# Mutating a minibinder against a peptidase S9 protein

The target is Peptidase S9 prolyl oligopeptidase catalytic domain-containing protein.

Target sequence: MDGYIVEQYRFPSPNPHIDVFLVTYLCQGLKIKGFLAIPKASEVYDGFLYLRGGIKNVGKVRLARITQFAAYGFVVMAPFYRGNQGGEGNEDFAGEDRYDALAAFRLLQQHPNVNEKRIHVFGFSRGGAMALHTAILEPRVCSVAVWGGVSDVALTYWEREDLRRMMKRVIGGTPAKYPERYRWRTPLYEMEKIHAPVLIIHGEKDRNVSIEHAYRLEKRLKELNKQVTTWYFPHFTHYFPPKENRETVRRLTEWMKSQPNV

Starting minibinder sequence: MNYLFVQFIPDKDKHLEVDIAKYSEEGNRLFVIYYEMNYKSNEELMRIVRKTLKKYRKKYDLELLEEHVSDYFITFVFAILN

Predicted structure:
Amino acid sequence: MDGYIVEQYRFPSPNPHIDVFLVTYLCQGLKIKGFLAIPKASEVYDGFLYLRGGIKNVGKVRLARITQFAAYGFVVMAPFYRGNQGGEGNEDFAGEDRYDALAAFRLLQQHPNVNEKRIHVFGFSRGGAMALHTAILEPRVCSVAVWGGVSDVALTYWEREDLRRMMKRVIGGTPAKYPERYRWRTPLYEMEKIHAPVLIIHGEKDRNVSIEHAYRLEKRLKELNKQVTTWYFPHFTHYFPPKENRETVRRLTEWMKSQPNV
Amino acid sequence: MNYLFVQFIPDKDKHLEVDIAKYSEEGNRLFVIYYEMNYKSNEELMRIVRKTLKKYRKKYDLELLEEHVSDYFITFVFAILN
Repeated sequence: MDGYIVEQYRFPSPNPHIDVFLVTYLCQGLKIKGFLAIPKASEVYDGFLYLRGGIKNVGKVRLARITQFAAYGFVVMAPFYRGNQGGEGNEDFAGEDRYDALAAFRLLQQHPNVNEKRIHVFGFSRGGAMALHTAILEPRVCSVAVWGGVSDVALTYWEREDLRRMMKRVIGGTPAKYPERYRWRTPLYEMEKIHAPVLIIHGEKDRNVSIEHAYRLEKRLKELNKQVTTWYFPHFTHYFPPKENRETVRRLTEWMKSQPNV
Repeated sequence: MNYLFVQFIPDKDKHLEVDIAKYSEEGNRLFVIYYEMNYKSNEELMRIVRKTLKKYRKKYDLELLEEHVSDYFITFVFAILN
């Protein structure tokens, strides 16, 4: 049963008002681990699915980050994805591992402190593709936000020479040789299935995930008459300066809370 | 009373992420320091952990409140007494 918690124990929290748990949940028979951050006040909150970026050893989930979101009044679930930090299976670069994110959404849907009609999905970097796939697979997503997010996996291959060896190993070849494998991982080809409003946050000088990912996503969503909002920052790269990062987090959580129930 | 959060996140490839943050009693994040490095062995990892903690014990009068130590996380929460 996907999203079922098989193990949960308390974990040290950086914020005295937020409880943190290390959870193990089921996805396609695999045991996947993640952090669950819950405000201590006994209430029902919006859910927040936090989808990390990076792959392998880069972009691991940080408690300071997810508790930052929880402090705005969210129950935050942040899966590590299969093959990471004690989880079973192998990463698949937005392939089969997308179901770990969907299972984490199911986890939030069933949580007693979560309003099931108000679960938002957030993805950073590669986690952007994971967030979009979650919204494609799950029509009850309340809103989707992608920050510096990958929308086109083949574009990642061509623009990131430093990732090509890893991507060839994981995906099994190049986009030229196996275009169907890159298409399958690329959420742009299924945008008609997204019903949630989408927020695109992107620095125009991003050299890790070029602004072209945001432009392609915006264009496709507009062509399909989907709700899309864009926050483009002409002078920022992949990692926003600290003050502007904090302000963008504040604006993002405000935007999420302004969305209607599903 | 303020709090210090210190977390080390090692992995199978011996890459280490370090996350250090100070919080107020109200839960406001007063600062955060994040950095990455590589290490060569579990022995070196523990030396890095001890050295880092020693650095902050020189800066602050720390009382350990919670800890978690496993192959995947080495995490401490301290009360800052001064």

All structures here are computed models, and all effects on binding are predicted from them rather than measured.

1. Y35F and E67K together give a better predicted binder than the starting design, and this variant becomes the incumbent, the design on which further mutations are made. Binder position 35 has no lasting contact with the target before or after, and position 67 only grazes target Pro12 with either charge. Elsewhere, binder Arg29 settles against target Gln68. These contacts do not readily explain the gain, and neither mutation can be credited alone.

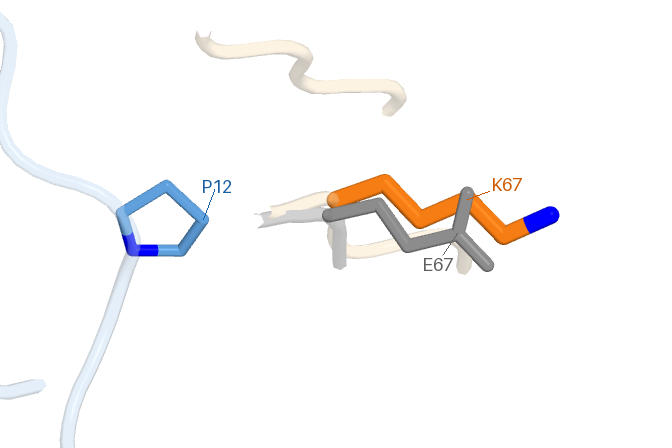
E67K is shown beside target Pro12, with the old side chain in gray, the new one in orange and the target in blue. Throughout, dashed lines are the polar contacts of just the one model drawn; some don't hold up in repeat predictions, and the text doesn't count them.

2. With Y34L and Y72F, predicted affinity falls, so the incumbent stays. Binder residue 34, on the third strand, still lies against target Arg62, and loop residue 72 still meets target Gln85 and Gly86. The visible loss is at binder Glu17, which gives up its salt bridge and backbone hydrogen bond to target Lys60. That indirect change may contribute, but it cannot be traced to one mutation or the other.

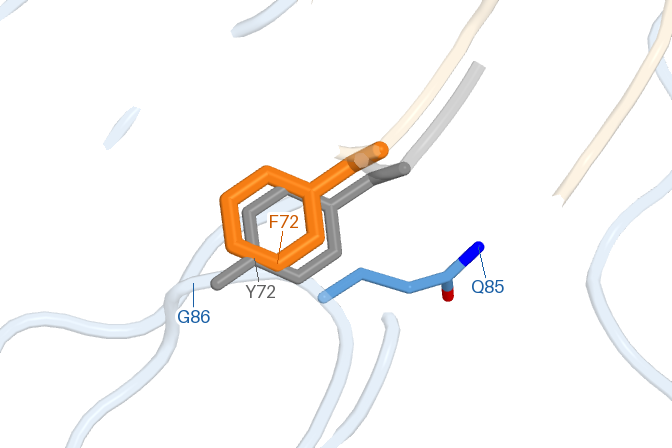
Y72F is shown with target Gln85 and Gly86.

3. R29F scores above the incumbent and is carried forward. The arginine in this binder loop hydrogen-bonds to target Gln68 and the backbone of Ala64, both helical residues. Phenylalanine gives up those bonds and rests against Ala64, whose small nonpolar side chain plausibly suits a ring better than a flexible, charged group. Nearby, binder Tyr23 gains a hydrogen bond to the backbone of target Ser13 and takes over contact with target Pro16 from binder Tyr3, so some of the benefit may be indirect.

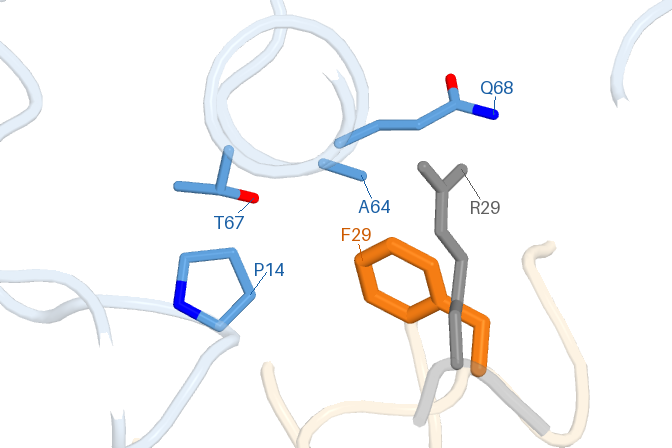
R29F is shown with target Pro14, Ala64, Thr67 and Gln68.

4. Predicted affinity rises with D19E, which joins the incumbent. On the binder's second strand, aspartate forms a salt bridge with target Arg62. Glutamate, longer by one methylene, keeps the bridge, lies along target Arg62 and Ala64, and hydrogen-bonds to the backbone of Leu63 and Ala64. Binder Val32 also comes into contact with Ala64. The extra reach may help, but so may simply removing aspartate, which is generally a poor fit for strands.

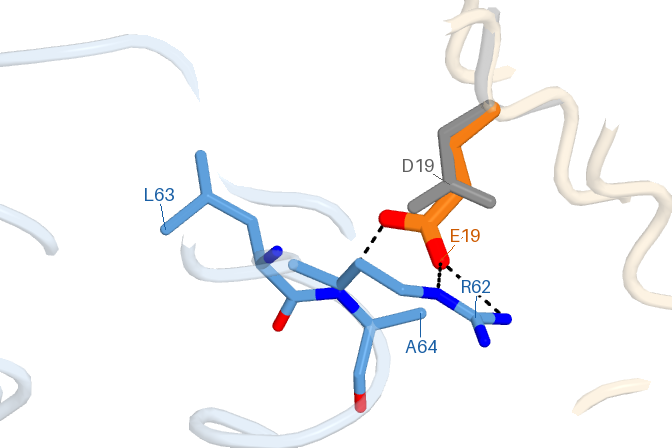
D19E is shown with target Arg62, Leu63 and Ala64.

5. K12L with Y23F scores about level with the incumbent and is not kept. Binder position 12 lies in a loop and has no persistent target partner as either residue. On the second strand, Phe23 loses the hydrogen bond to the backbone of target Ser13, but its ring still covers target Pro14, Asn15 and Pro16. This suggests that the hydroxyl is dispensable while the ring stays in place.

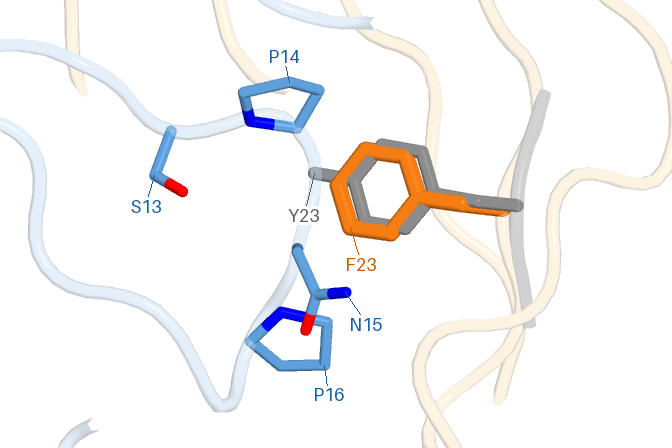
Y23F is shown with target Ser13, Pro14, Asn15 and Pro16.

6. Combining Y23W and E66Y makes a far poorer predicted binder, and both are discarded. Binder Trp23 keeps target Pro14 and Asn15 and reaches Ala64, but loses Pro16 and the bond to Ser13. On the fourth strand, binder Tyr66 stays against target Pro12 but cannot form glutamate's salt bridge with target Arg10. Binder Phe29 also leaves Pro14. Larger rings may crowd this proline-rich target loop, though the pair does not reveal which mutation costs more.

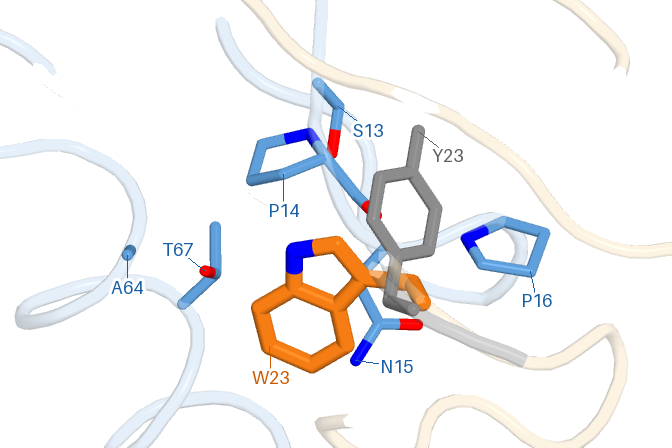
Y23W is shown with target Ser13 through Pro16, Ala64 and Thr67.

7. E36T is predicted to be harmless but no improvement, so the incumbent stands. Neither side chain at this position on the binder's third strand engages the target consistently, which fits the result. Elsewhere, binder Glu17 gains hydrogen bonds to the backbone of target Gly59 and Lys60, while binder Phe5 loses touch with target Ser13. Contacts can evidently come and go in a model without changing the outcome.

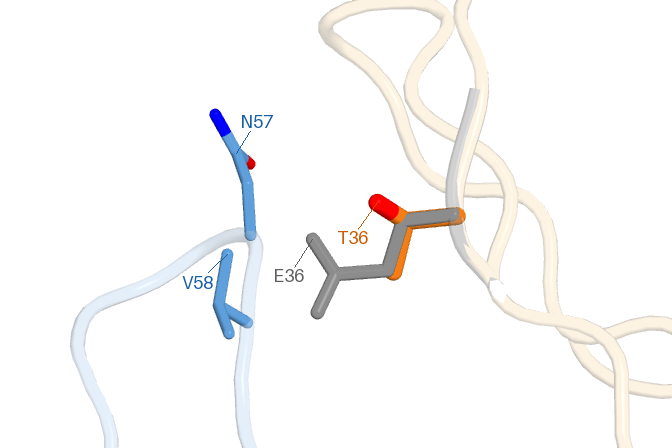
E36T is shown with target Asn57 and Val58.

8. E66Q leaves predicted affinity essentially unchanged and is not adopted. Glutamine is about the size of glutamate but uncharged, so it loses the salt bridge with target Arg10. It remains against target Pro12 and adds a hydrogen bond to the backbone of Ser13. Either the bridge is worth little or the new bond replaces it. Loss of this charge alone is therefore unlikely to explain variant 6.

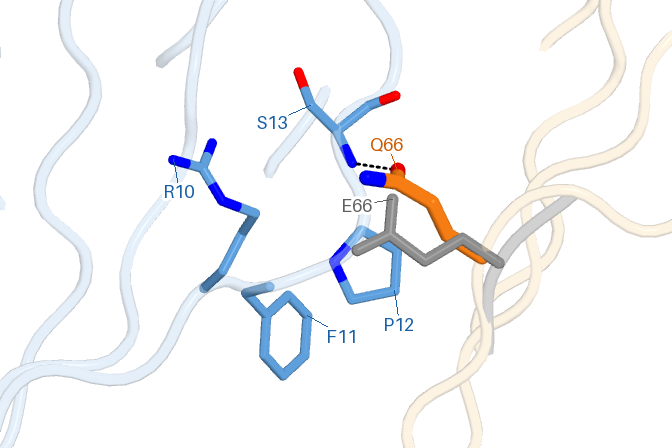
E66Q is shown with target Arg10, Phe11, Pro12 and Ser13.

9. The variant carrying D11N and F73N scores far below the incumbent and is dropped. Binder Asn11 trades a salt bridge with target Lys60 for a hydrogen bond to target Asn57. On the fifth strand, binder Phe73 nestles among target Phe11, Leu22, Phe35, Phe80 and Gln85, whereas the small, polar Asn73 retains only Phe11. Pulling a ring out of this largely hydrophobic patch is the likelier cause, although D11N may share the cost.

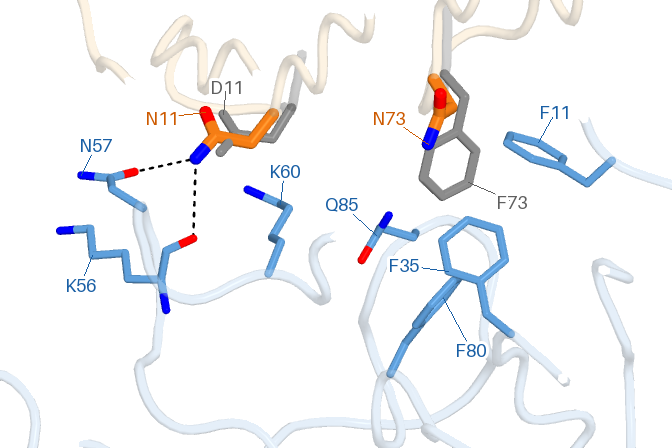
F73N and D11N are shown with target residues including Phe11, Phe35, Asn57, Lys60 and Phe80.

10. V32K is predicted to be harmful, and valine stays. From the binder's third strand, Val32 sits against target Ala64, which lysine hardly reaches. Binder Glu19 also loses its close fit against target Arg62 and its hydrogen bond to the backbone of Leu63. A compact, nonpolar side chain probably suits this spot better than a long one that brings positive charge near Arg62.

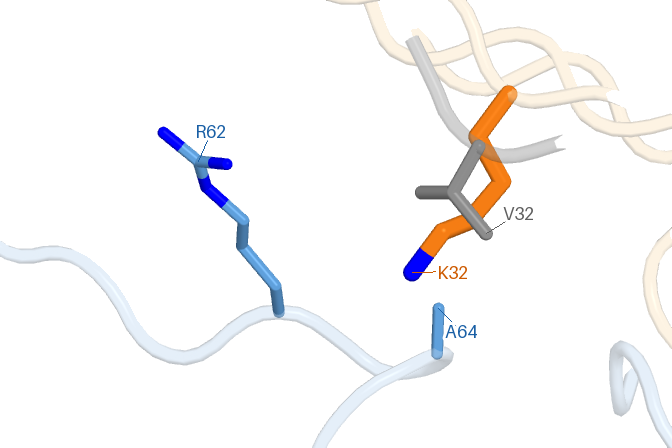
V32K is shown with target Arg62 and Ala64.

11. With E19G, predicted affinity holds about steady, and the incumbent keeps its glutamate. Glycine has no side chain, and the contacts with target Arg62, Leu63 and Ala64 disappear. However, binder Glu17 switches its salt bridge from target Lys60 to Arg62, and the backbone of binder Ile9 hydrogen-bonds to Lys60. This rearrangement may compensate, or the gain in variant 4 may owe more to removing aspartate than to adding glutamate's contacts.

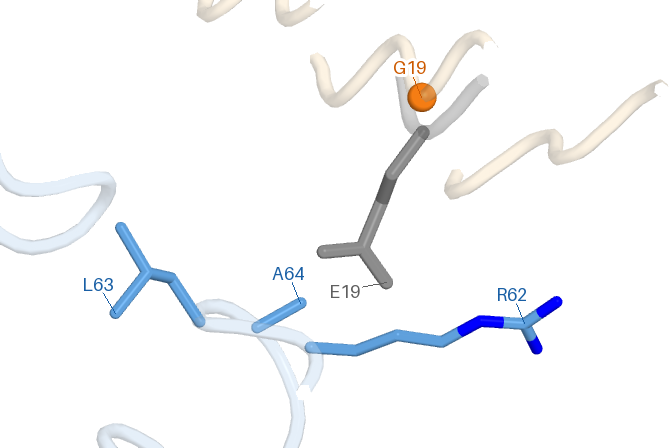
E19G is shown with target Arg62, Leu63 and Ala64.

12. Q7L makes predicted affinity fall sharply and is rejected. Gln7, on the binder's first strand, only skims target Phe11, Phe35 and Leu63. Leucine makes closer contact with target Pro12 and Leu63, but the whole binder shifts. Binder Phe5 leaves Leu63, binder Ile9 leaves target Lys60, and binder Glu19 loses its salt bridge with target Arg62. Although the surroundings are hydrophobic, leucine's branched shape may not fit without displacing the rest of the interface.

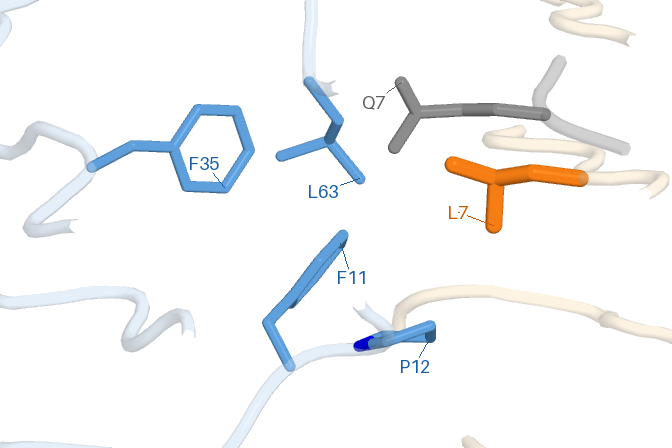
Q7L is shown with target Phe11, Pro12, Phe35 and Leu63.

13. H15N scores on a par with the incumbent and is not carried forward. Histidine, on the binder's second strand, leans against target Asn57. Asparagine preserves that contact and adds a hydrogen bond to the same residue. Such a bond may bring little net gain because both partners must give up bonds to water to form it.

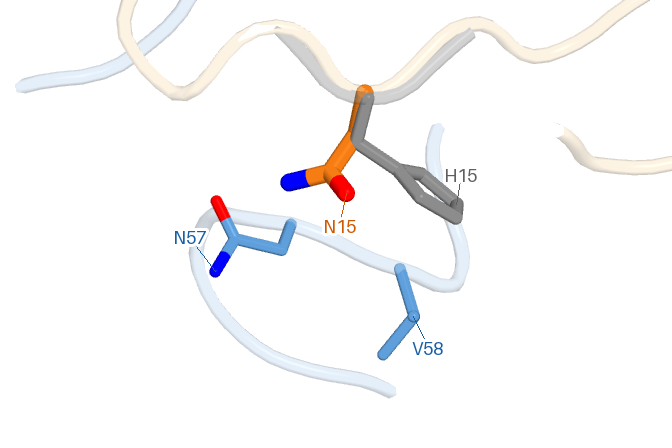
H15N is shown with target Asn57 and Val58.

14. Together, E66W and V77Y are predicted to be very harmful, and neither is kept. Binder Trp66 spreads over target Arg10, Phe11 and Pro12 and forfeits the salt bridge. On the fifth strand, binder Val77 rests against Pro12, whereas tyrosine only brushes target Pro12, Ser13 and Pro16. Binder Phe29 and Phe73 lose target Pro14 and Gln85, respectively. As in variant 6, added bulk around Pro12 is a plausible cause, but neither mutation is isolated.

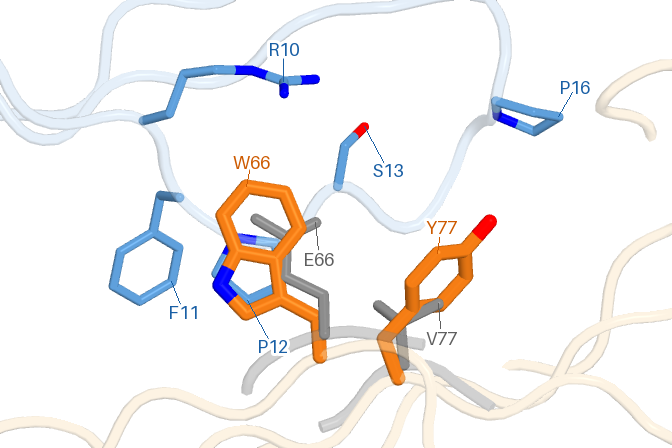
E66W and V77Y are shown with target Arg10 through Ser13 and Pro16.

15. E17G is neither a better nor a poorer predicted binder, so the incumbent remains. Glu17, on the binder's second strand, lies against target Lys60 and forms a salt bridge with it, while glycine makes only glancing contact. The bridge appears expendable, perhaps because binder Asp11 also pairs with that lysine.

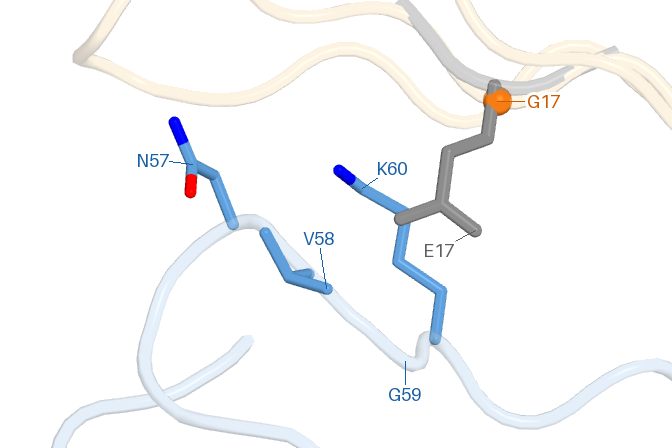
E17G is shown with target Asn57, Val58, Gly59 and Lys60.

16. E26Q plus E36D is predicted to be neutral and is not adopted. Binder loop residue 26 scarcely meets target His17 in either form, and residue 36 still has no regular target contact. Binder Glu19 loses its salt bridge with target Arg62 at no apparent cost, which agrees with variant 11.

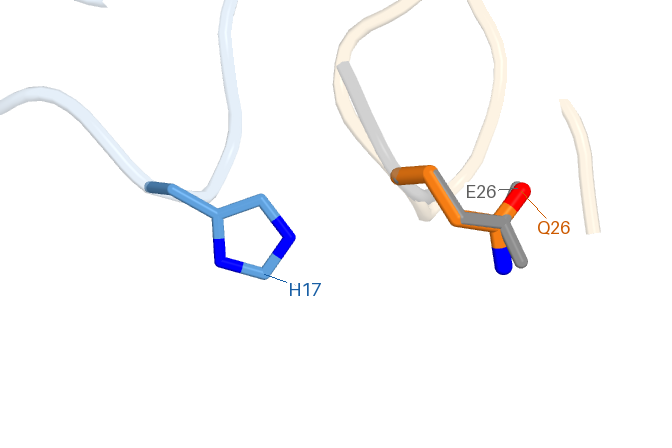
E26Q is shown with target His17.

The best design overall is variant 4, which carries D19E, R29F, Y35F and E67K. It is a far better predicted binder than the starting design, and its interface is modelled with confidence.

Final sequence: MNYLFVQFIPDKDKHLEVEIAKYSEEGNFLFVIYFEMNYKSNEELMRIVRKTLKKYRKKYDLELLEKHVSDYFITFVFAILN

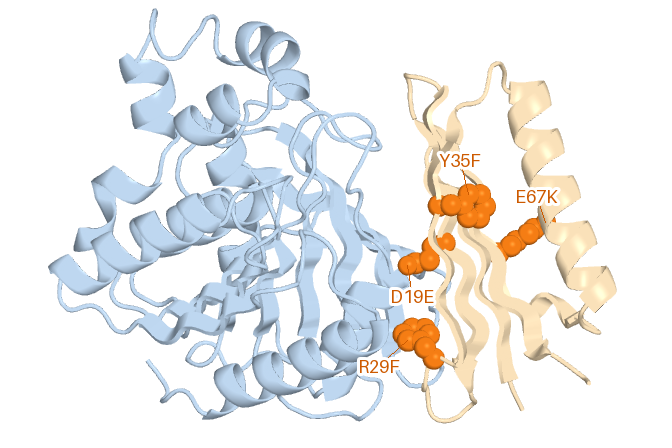
The final complex is shown with the target in pale blue, the binder in pale orange and the side chains changed by D19E, R29F, Y35F and E67K as orange spheres.

The predictions favor a binder that covers this target's nonpolar patches with side chains of well-matched size. Binder Phe73 supplies an aromatic ring to the patch around target Phe11, Leu22, Phe35 and Phe80, while binder His68, Thr75 and Val77 cover target Pro12. A tyrosine or phenylalanine ring at binder position 23 suits the target loop from Pro14 to Pro16. Beside target Ala64, single mutations support phenylalanine over arginine at binder position 29 and valine over lysine at 32. Binder Phe35 and Lys67 are favored as a pair, for reasons the contacts leave unclear.

The polar contacts are more forgiving. Acidic binder residues face target Arg10, Lys60 and Arg62, yet the charge at binder position 17, 19 or 66 can be removed individually with little predicted effect. At position 19, glutamate is favored over aspartate, and glycine does about as well as glutamate.

The predictions argue most directly against leucine at binder position 7 and lysine at 32. With less certainty about the individual mutations, they also disfavor Y34L with Y72F, a small polar residue at 73, and larger rings at 23, 66 and 77. On this target, preserving the overall fit appears to matter more than adding another hydrogen bond or more hydrophobic bulk.